# Reading an antibody interface with CutA

The starting design is an antibody Fv modelled against the divalent-cation tolerance protein CutA from Xanthomonadaceae. It sits mainly on its heavy-chain loops, with some support from the light chain. Every structure here is computed, and each effect on binding comes from calculation rather than experiment.

Target sequence: MRSIPRKRRITLRSYVSASSLHVLFSTCPDADSADRIAHALLNERLAACVTQVPGVQSLYRWNGTIERSQEVQLLIKTWEDRLPDAIARLQALHPYELPEAVAVQASAGLPAYLDWVRAETRKES

Starting design: VH: QVQLQESGPGLVKPSETLSLTCTVSGGSVRGYIWSWIRQPPGKGLEWIGYIQSSGKTKYNPSLKSRVTISVDTAKNQFSLNLNSVTAADTAVYYCARIDEIIFRPKKRALWFAVWGQGTPVTVSS VL: DIVMTQSPLSLPVTPGEPASMSCRSSQSLVHDKGKIFLDWYLQKPGQSPQLLIYLGSKRASGVSDRFSGSGSGTNFTLKISRVEAEDVGVYYCMQSIQLPLTFGPGTKVDIK

The predicted pose of the binder on its target:
């Protein structure tokens, strides 16, 4: 009985560390607050990169009506072990009483980029 | 710690322009709201106006025709000009940082979180 | 404009004892969902004002837990559980529910 060739596990192992990269989502009321939050998270090594997407509209129900808000979307790239502190810091800096702070885990990524994100988010002593 | 320091002439002649500068140290002027408040001798506090680092302003209607507040991000400063002064404009002038929280749908609460030392200004011939 | 009043205008106090002062507004400072748009400031002799309480009851960073704010609607109270000599000065309330931002006339706290 012939054995079945092994799959190329090296490719999957090269992406295992992607399971630790998270993108944290948050929306800000204006560009000034978005930029202030982004700089703080980067300076404190709670994020490696913060993408700011202007021109976002959020619709939500409030007191029986649908409200519309113009916002800036943050995409905060960080590492799993920094995520609790990043969320706490985001909340502390955020002008909203109840800000969006929702993270998703990356399933794969470019290995050098993943290494860079991990390296840039190490806690300073 | 953010610190604020007012500067400018302590004596201004009637009908002239009062010009003051607030220097921000220990932090950036960017991403915050900056305000001027005054206190006439033996009296209470009067809000003059505020400016965001974007340049957007709000002024007390009692002073709106005479007041201009501006920000210089390169020098990390913001300024007050009050035109056509009279003896009634004699006061101690304070600069301050406003902190905010935004409640849904779009109600903003504001308070003066950090104050400068104050600078006395006398309007006299 | 929202008119703010404070009572008493002069409040003699004894160190170690509690103290209380009031602030009233010409319009409600409570917005949707019970949020309170009232702040308290202390101006010590020869100093600039400093924030004590914001959003009706929240203490600013570094402010002693001897200070507490309460109230709703148009009537608000600042309490000091045990007065200390360093508490002397003028206490101002301020509303932020609408522009222009307006302060009360102050309560001057002095040691008896």
């Amino acid at each position: 009985m012939r054995s079945i060739p092994r799959k190329r596990r090296i490719t999957l192992r090269s992406y295992v560390s992607a399971s630790s990269l998270h993108v944290l989502f948050s929306t800000c009321p204006d560009a000034d607050s978005a930029d202030r939050i982004a700089h703080a998270l980067l300076n404190e090594r709670l994020a490696a990169c913060v993408t700011q997407v202007p021109g976002v509209q959020s619709l939500y129900r409030w007191n029986g009506t649908i409200e519309r808000s113009q916002e800036v979307q943050l995409l905060i790239k960080t590492w799993e072990d920094r995520l609790p502190d990043a969320i706490a810091r985001l909340q502390a800096l955020h002008p909203y009483e109840l800000p969006e702070a929702v993270a998703v885990q990356a399933s794969a990524g470019l290995p050098a980029y993943l290494d860079w994100v991990r390296a840039e988010t190490r806690k300073e002593s | 710690q953010v610190q604020l320091q007012e500067s400018g002439p302590g004596l201004v002649k009637p009908s002239e322009t009062l010009s003051l500068t607030c220097t921000v140290s220990g932090g950036s002027v960017r991403g915050y709201i900056w305000s001027w408040i005054r206190q006439p001798p033996g009296k209470g506090l009067e809000w003059i106006g505020y400016i965001q680092s974007s340049g957007k302003t709000k002024y007390n209607p009692s002073l709106k025709s005479r007041v201009t507040i501006s920000v210089d991000t390169a020098k990390n400063q913001f300024s007050l000009n009050l035109n056509s002064v009279t003896a009634a404009d004699t006061a101690v002038y304070y600069c301050a940082r406003i902190d905010e929280i935004i409640f849904r749908p779009k109600k903003r609460a504001l308070w003066f979180a950090v104050w400068g030392q104050g600078t006395p200004v006398t309007v006299s011939s | 404009d929202i008119v703010m009043t404070q009572s008493p205008l002069s409040l003699p106090v004894t160190p170690g004892e509690p103290a209380s002062m009031s602030c009233r507004s010409s319009q409600s400072l409570v917005h949707d969902k019970g949020k309170i748009f009232l702040d308290w400031y202390l101006q010590k002799p020869g100093q600039s004002p400093q924030l004590l309480i914001y959003l009706g009851s929240k203490r600013a960073s570094g402010v002693s837990d001897r200070f507490s704010g309460s109230g709703s609607g148009t009537n608000f109270t600042l309490k000091i559980s045990r007065v200390e000599a360093e508490d002397v000065g003028v206490y101002y309330c301020m509303q932020s529910i609408q522009l222009p931002l307006t302060f009360g006339p102050g309560t001057k706290v002095d040691i008896k």

Binder residues carry H: (heavy) or L: (light), while target residues have no prefix. Numbering is sequential along each chain.

In CDR-H3, H:Ile102 rests against Pro29, Pro95 and Tyr96, and its backbone pairs with those of Pro95 and Glu97. The loop continues toward Tyr60, Trp62 and Glu67. CDR-H1 and CDR-H2 meet the helix bearing Asp32, Asp35 and Arg36, while CDR-L1 reaches Trp62 and Glu97. Each mutant is compared with the parent sequence, the best design up to that point.

## H:Glu100 to Arg and H:Ile101 to Lys

Q: H:Glu100 touches Pro95 near the like-charged Asp30, and H:Ile101 lies against Glu97. True or false: Arg and Lys, respectively, would boost affinity for the target.

A: False; predicted affinity stays about level. H:Arg100 forms a salt bridge with Asp30, and H:Lys101 hydrogen-bonds to the His94 backbone. These contacts look favorable and leave the flat result unexplained. The parent sequence stays.

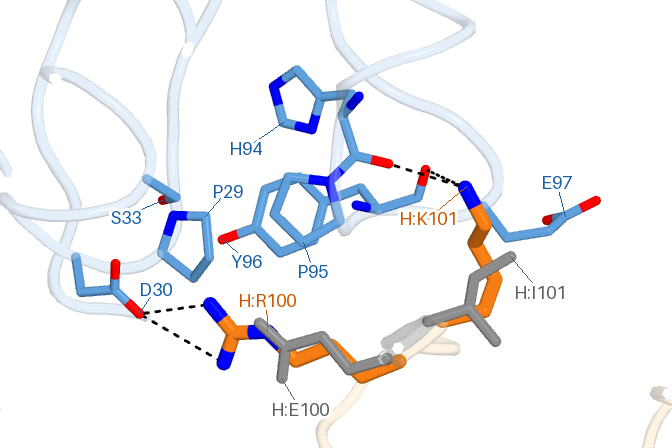
H:Glu100 to Arg and H:Ile101 to Lys near Asp30, His94 and Glu97, with old side chains gray, new ones orange and target residues blue. These views use one predicted model apiece and draw its polar contacts as dashes; a bond that most other predictions lack is treated as absent in the text.

## H:Ile102 to Leu and L:Lys35 to Phe

Q: H:Ile102 contacts Pro29, Pro95 and Tyr96, and L:Lys35 forms a salt bridge with Glu97. Would you expect Leu and Phe to help this binder engage the target?

A: No, they should hinder engagement. The mutant cannot be placed reliably. Phe cannot form a salt bridge, and Leu branches differently from Ile, so either substitution may be responsible.

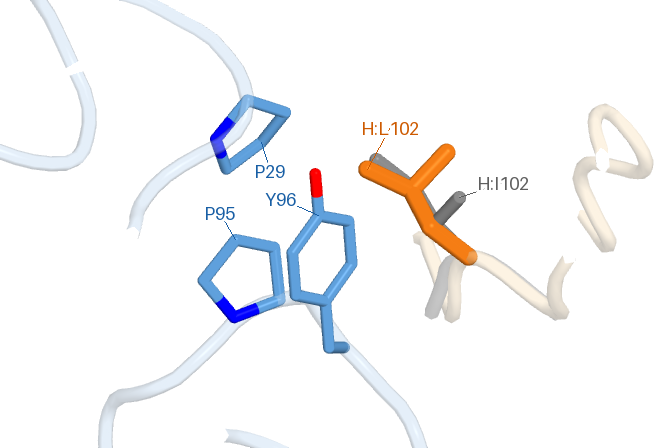
H:Ile102 to Leu beside Pro29, Pro95 and Tyr96.

## H:Gly31 to Asn and H:Arg104 to Gln

Q: The H:Gly31 backbone hydrogen-bonds to Arg36, and H:Arg104 lies against Tyr60 and Trp62. Is binding better after substituting Asn and Gln, or not?

A: It is predicted to be far worse, and no dependable bound arrangement emerges. Arginine's flat, charged tip suits aromatic rings, so its loss may matter, though H:Asn31 could also contribute.

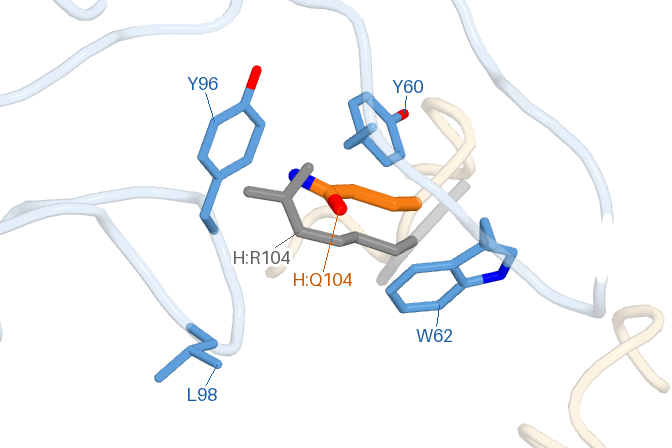
H:Arg104 to Gln beside Tyr60 and Trp62.

## H:Gly31 to His and H:Pro105 to Gly

Q: H:Gly31 offers only its backbone bond to Arg36. H:Pro105 touches Trp62 and Glu67, and its backbone bonds to Tyr60. True or false: His at H:31 and Gly at H:105 would boost affinity.

A: True, predicted affinity goes up. H:His31 keeps the backbone bond, hydrogen-bonds to Asp35 and lies along Asp35, Arg36 and His39. The H:Gly105 backbone bonds to Glu67, and H:Lys106 now reaches Glu67 and the Arg68 backbone, although H:Arg104 leaves Tyr60. Fuller coverage of the helix and a more flexible loop may both help. This mutant becomes the parent sequence.

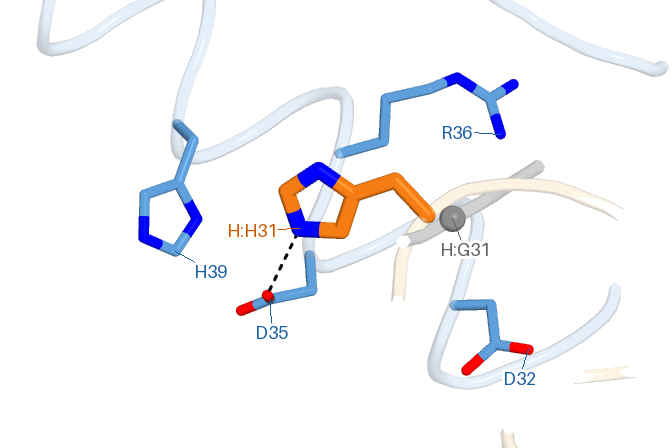
H:Gly31 to His beside Asp35, Arg36 and His39.

## H:Arg30 to Lys and H:Gly105 to Arg

Q: H:Arg30, paired with Asp35 at the start, now only grazes Asp32, and the H:Gly105 backbone bonds to Glu67. Would you expect Lys at H:30 and Arg at H:105 to help engagement?

A: No, they are expected to hinder it. H:Lys30 makes no lasting contact. H:Arg105 gains a salt bridge with Glu71 and touches Tyr60 and Tyr96, but the Glu67 bond disappears. The new contacts may not repay the cost of accommodating a long side chain.

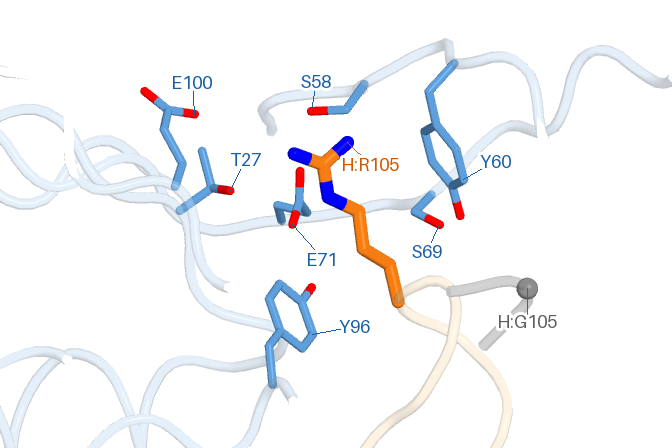
H:Gly105 to Arg near Tyr60, Glu71 and Tyr96, with the old binder overlaid on the new pose.

## H:Glu100 to Lys and H:Phe103 to Leu

Q: H:Glu100 sits by Asp30 and Pro95, and H:Phe103 rests on Glu97. Is binding better with Lys and Leu, or not?

A: Not better; computed binding is worse. H:Lys100 forms salt bridges with Asp30 and Asp32, and H:Leu103 still meets Glu97, but H:Lys106 loses Glu67. That loss, or removing the aromatic ring, may outweigh the improved charge pairing.

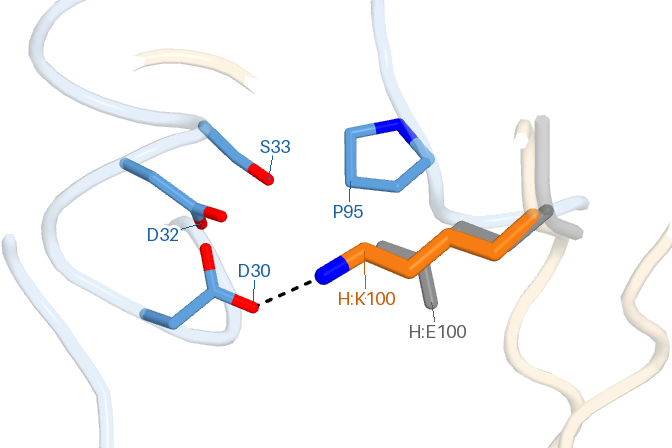
H:Glu100 to Lys beside Asp30, Asp32 and Pro95.

## H:Tyr32 to His and H:Glu100 to Asp

Q: H:Tyr32 leans on Arg36, and H:Glu100 on Pro95. True or false: His and Asp would boost affinity.

A: False; modelled affinity goes down. Both smaller residues merely brush their partners, and H:Lys106 loses Glu67. They probably lack the reach to maintain the packing.

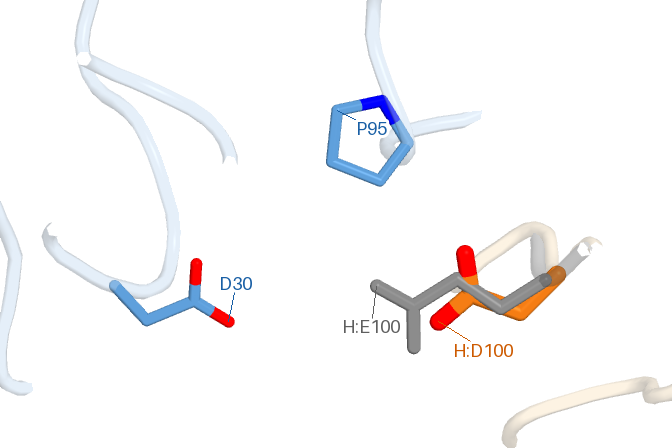
H:Glu100 to Asp beside Asp30 and Pro95.

## H:His31 to Leu and H:Ile102 to Leu

Q: H:His31 engages Asp35, Arg36 and His39, while H:Ile102 fits against Pro29, Pro95 and Tyr96. Would you expect Leu at both positions to help engagement?

A: No, it should hinder engagement severely. The binder's placement becomes uncertain. A leucine side chain cannot hydrogen-bond to Asp35, and this second setback involving H:Leu102 suggests that shape matters there, though neither substitution is tested alone.

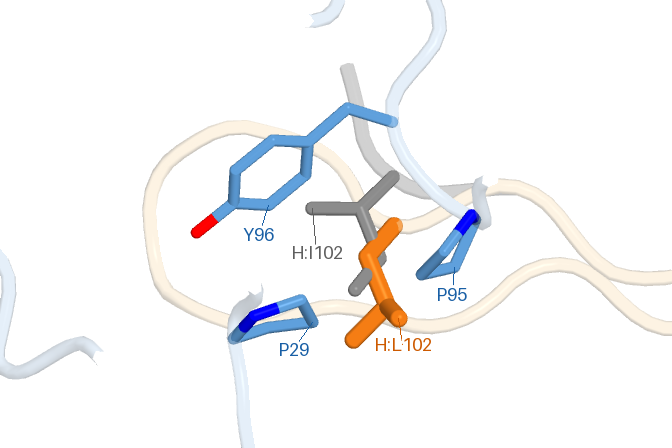
H:Ile102 to Leu with Pro29, Pro95 and Tyr96.

## H:Gln52 to Lys and H:Glu100 to Phe

Q: H:Gln52 skims Asp30 and Asp32, and H:Glu100 meets Pro95 near Asp30. Is binding better after substituting Lys and Phe, or not?

A: The prediction is that it's worse. H:Lys52 finds no stable partner, H:Phe100 keeps the Pro95 contact, and H:Gly105 loses its bond to Glu67. Removing the charge repulsion apparently fails to offset a disturbance farther along the loop.

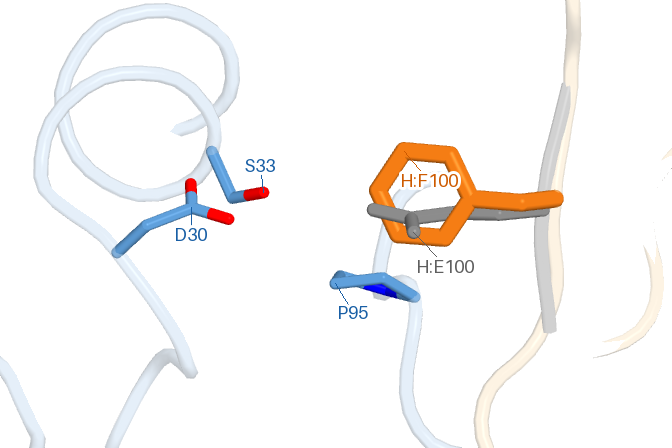
H:Glu100 to Phe beside Asp30, Ser33 and Pro95.

## H:Ser53 to Tyr and H:Phe103 to His

Q: H:Ser53 hydrogen-bonds to Asp32 through both backbone and side chain, and H:Phe103 contacts Glu97. True or false: Tyr and His would boost affinity.

A: False; predicted affinity falls sharply. Without a trustworthy model of the complex, the cause is uncertain. Tyr may crowd the helix, or His may replace the phenyl ring poorly.

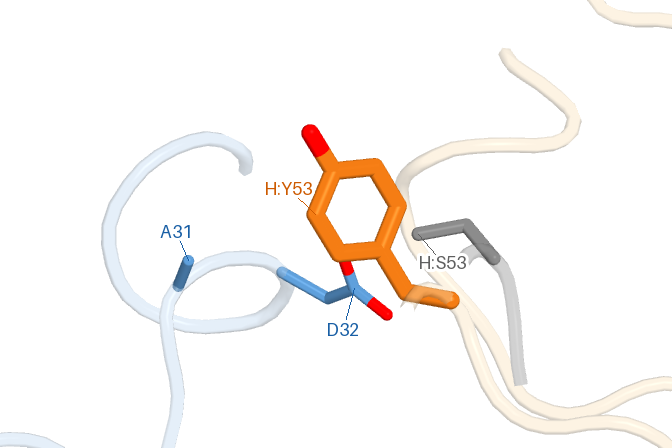
H:Ser53 to Tyr near Ala31 and Asp32, with the mutant overlaid on the earlier design's pose.

## H:Tyr32 to Val and H:Glu100 to Tyr

Q: H:Tyr32 contacts Arg36, and H:Glu100 contacts Pro95. Would you expect Val at H:32 and Tyr at H:100 to help engagement?

A: No, they should weaken it. H:Tyr100 retains Pro95 and H:Ile101 gains Tyr96, but H:Val32 loses Arg36 and H:His31 loses His39. As with His at H:32, a smaller residue seems to support the helix contact less well.

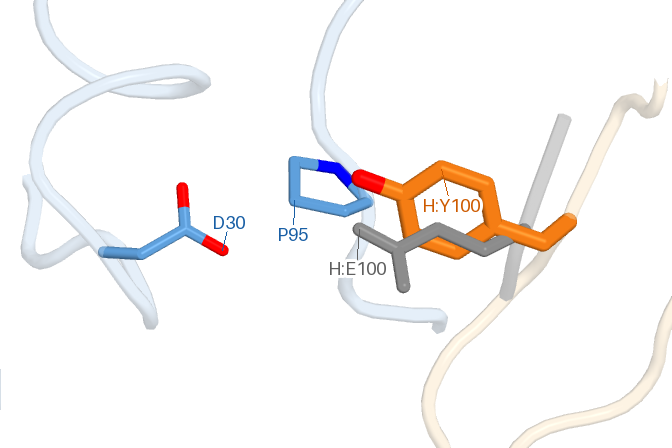
H:Glu100 to Tyr beside Asp30 and Pro95.

## H:His31 to Gly and H:Ile102 to Tyr

Q: H:His31 spans Asp35, Arg36 and His39, and H:Ile102 meets Pro29, Pro95 and Tyr96. Is binding better with Gly and Tyr, or not?

A: Not better; modelled binding is far worse. H:Gly31 keeps only the backbone bond to Arg36, and H:Lys106 loses Glu67. H:Tyr102 preserves isoleucine's contacts, so the missing histidine is a plausible cause, although strain from the larger ring remains possible.

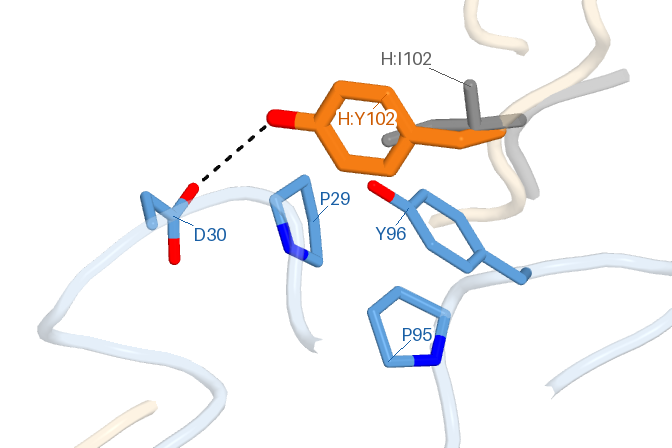
H:Ile102 to Tyr beside Pro29, Pro95 and Tyr96.

## H:Glu100 to Arg and H:Ile101 to Lys, with H:His31 and H:Gly105 present

Q: H:Glu100 still touches Pro95 near Asp30, and H:Ile101 still meets Glu97. True or false: Arg and Lys would boost this parent sequence's affinity.

A: True, computed affinity goes up. H:Arg100 replaces repulsion with a salt bridge to Asp30, and H:Lys101 bonds to the His94 backbone, while the Pro95 and Glu97 contacts persist. Positive charge likely suits this acidic patch. The same pair makes little difference in the starting design, so its benefit appears to depend on H:His31, H:Gly105 or both. This mutant becomes the parent sequence.

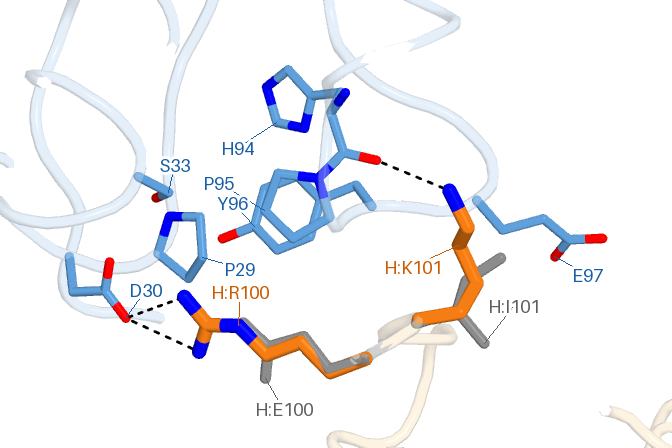
H:Glu100 to Arg and H:Ile101 to Lys beside Asp30, His94, Pro95 and Glu97.

## H:Ser54 to Pro and L:His31 to Tyr

Q: H:Ser54 only grazes Asp32, as L:His31 does Trp62. Would you expect Pro and Tyr to help engagement?

A: Yes, they should help. H:Pro54 has no persistent contact, and L:Tyr31 still just brushes Trp62. H:Gln52 gains a hydrogen bond to Asp30, while H:Ser53 loses one to Asp32. Proline may reshape CDR-H2, but the contacts do not clearly explain the gain. Both substitutions are kept.

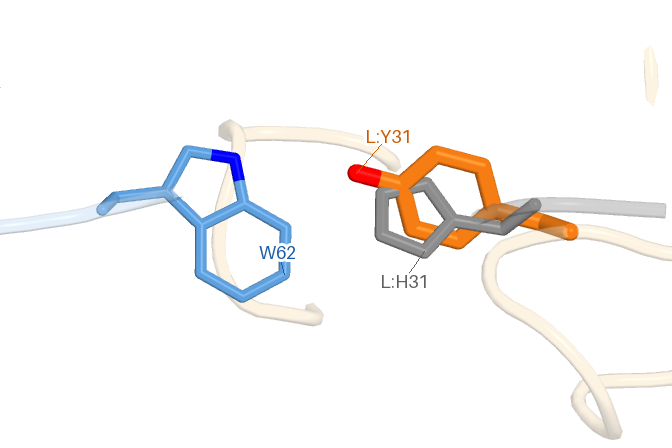
L:His31 to Tyr beside Trp62.

## The resulting design and what CutA wants

This last mutant is the best overall, with a confidently modelled interface and far better predicted binding than the start. It carries H:His31, H:Pro54, H:Arg100, H:Lys101, H:Gly105 and L:Tyr31.

Final design: VH: QVQLQESGPGLVKPSETLSLTCTVSGGSVRHYIWSWIRQPPGKGLEWIGYIQSPGKTKYNPSLKSRVTISVDTAKNQFSLNLNSVTAADTAVYYCARIDRKIFRGKKRALWFAVWGQGTPVTVSS VL: DIVMTQSPLSLPVTPGEPASMSCRSSQSLVYDKGKIFLDWYLQKPGQSPQLLIYLGSKRASGVSDRFSGSGSGTNFTLKISRVEAEDVGVYYCMQSIQLPLTFGPGTKVDIK

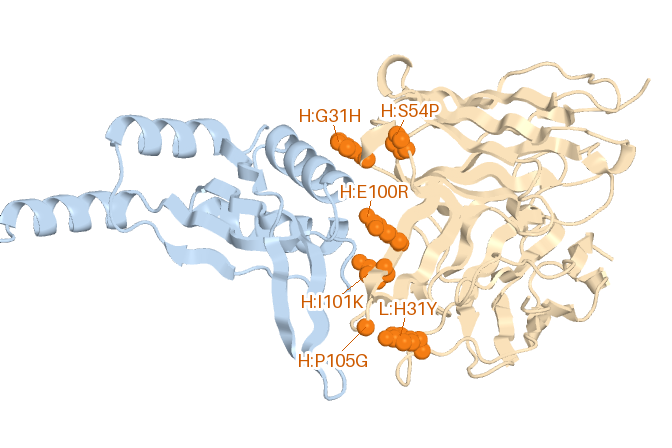
The final complex, with the target pale blue, the binder pale orange and side chains that differ from the start as orange spheres.

Because substitutions come in pairs, preferences at single positions are inferences. Along the target helix, the predictions favor a hydrogen-bonding ring at H:31 and tyrosine at H:32. Near Asp30 and Glu97, they favor the long, positive side chains of H:Arg100, H:Lys101 and L:Lys35. They also favor keeping the branched, hydrophobic H:Ile102 against Pro29, Pro95 and Tyr96, the aromatic H:Phe103 on Glu97, and H:Arg104 against Tyr60 and Trp62. Glycine at H:105 appears to let H:Lys106 reach the strand from Glu67 to Ser69.

The predictions argue against shrinking H:Tyr32, adding bulk at H:53 or H:105, and replacing H:His31 or the stretch from H:Ile102 to H:Arg104. They favor added salt bridges when the surrounding packing and backbone bonds are preserved.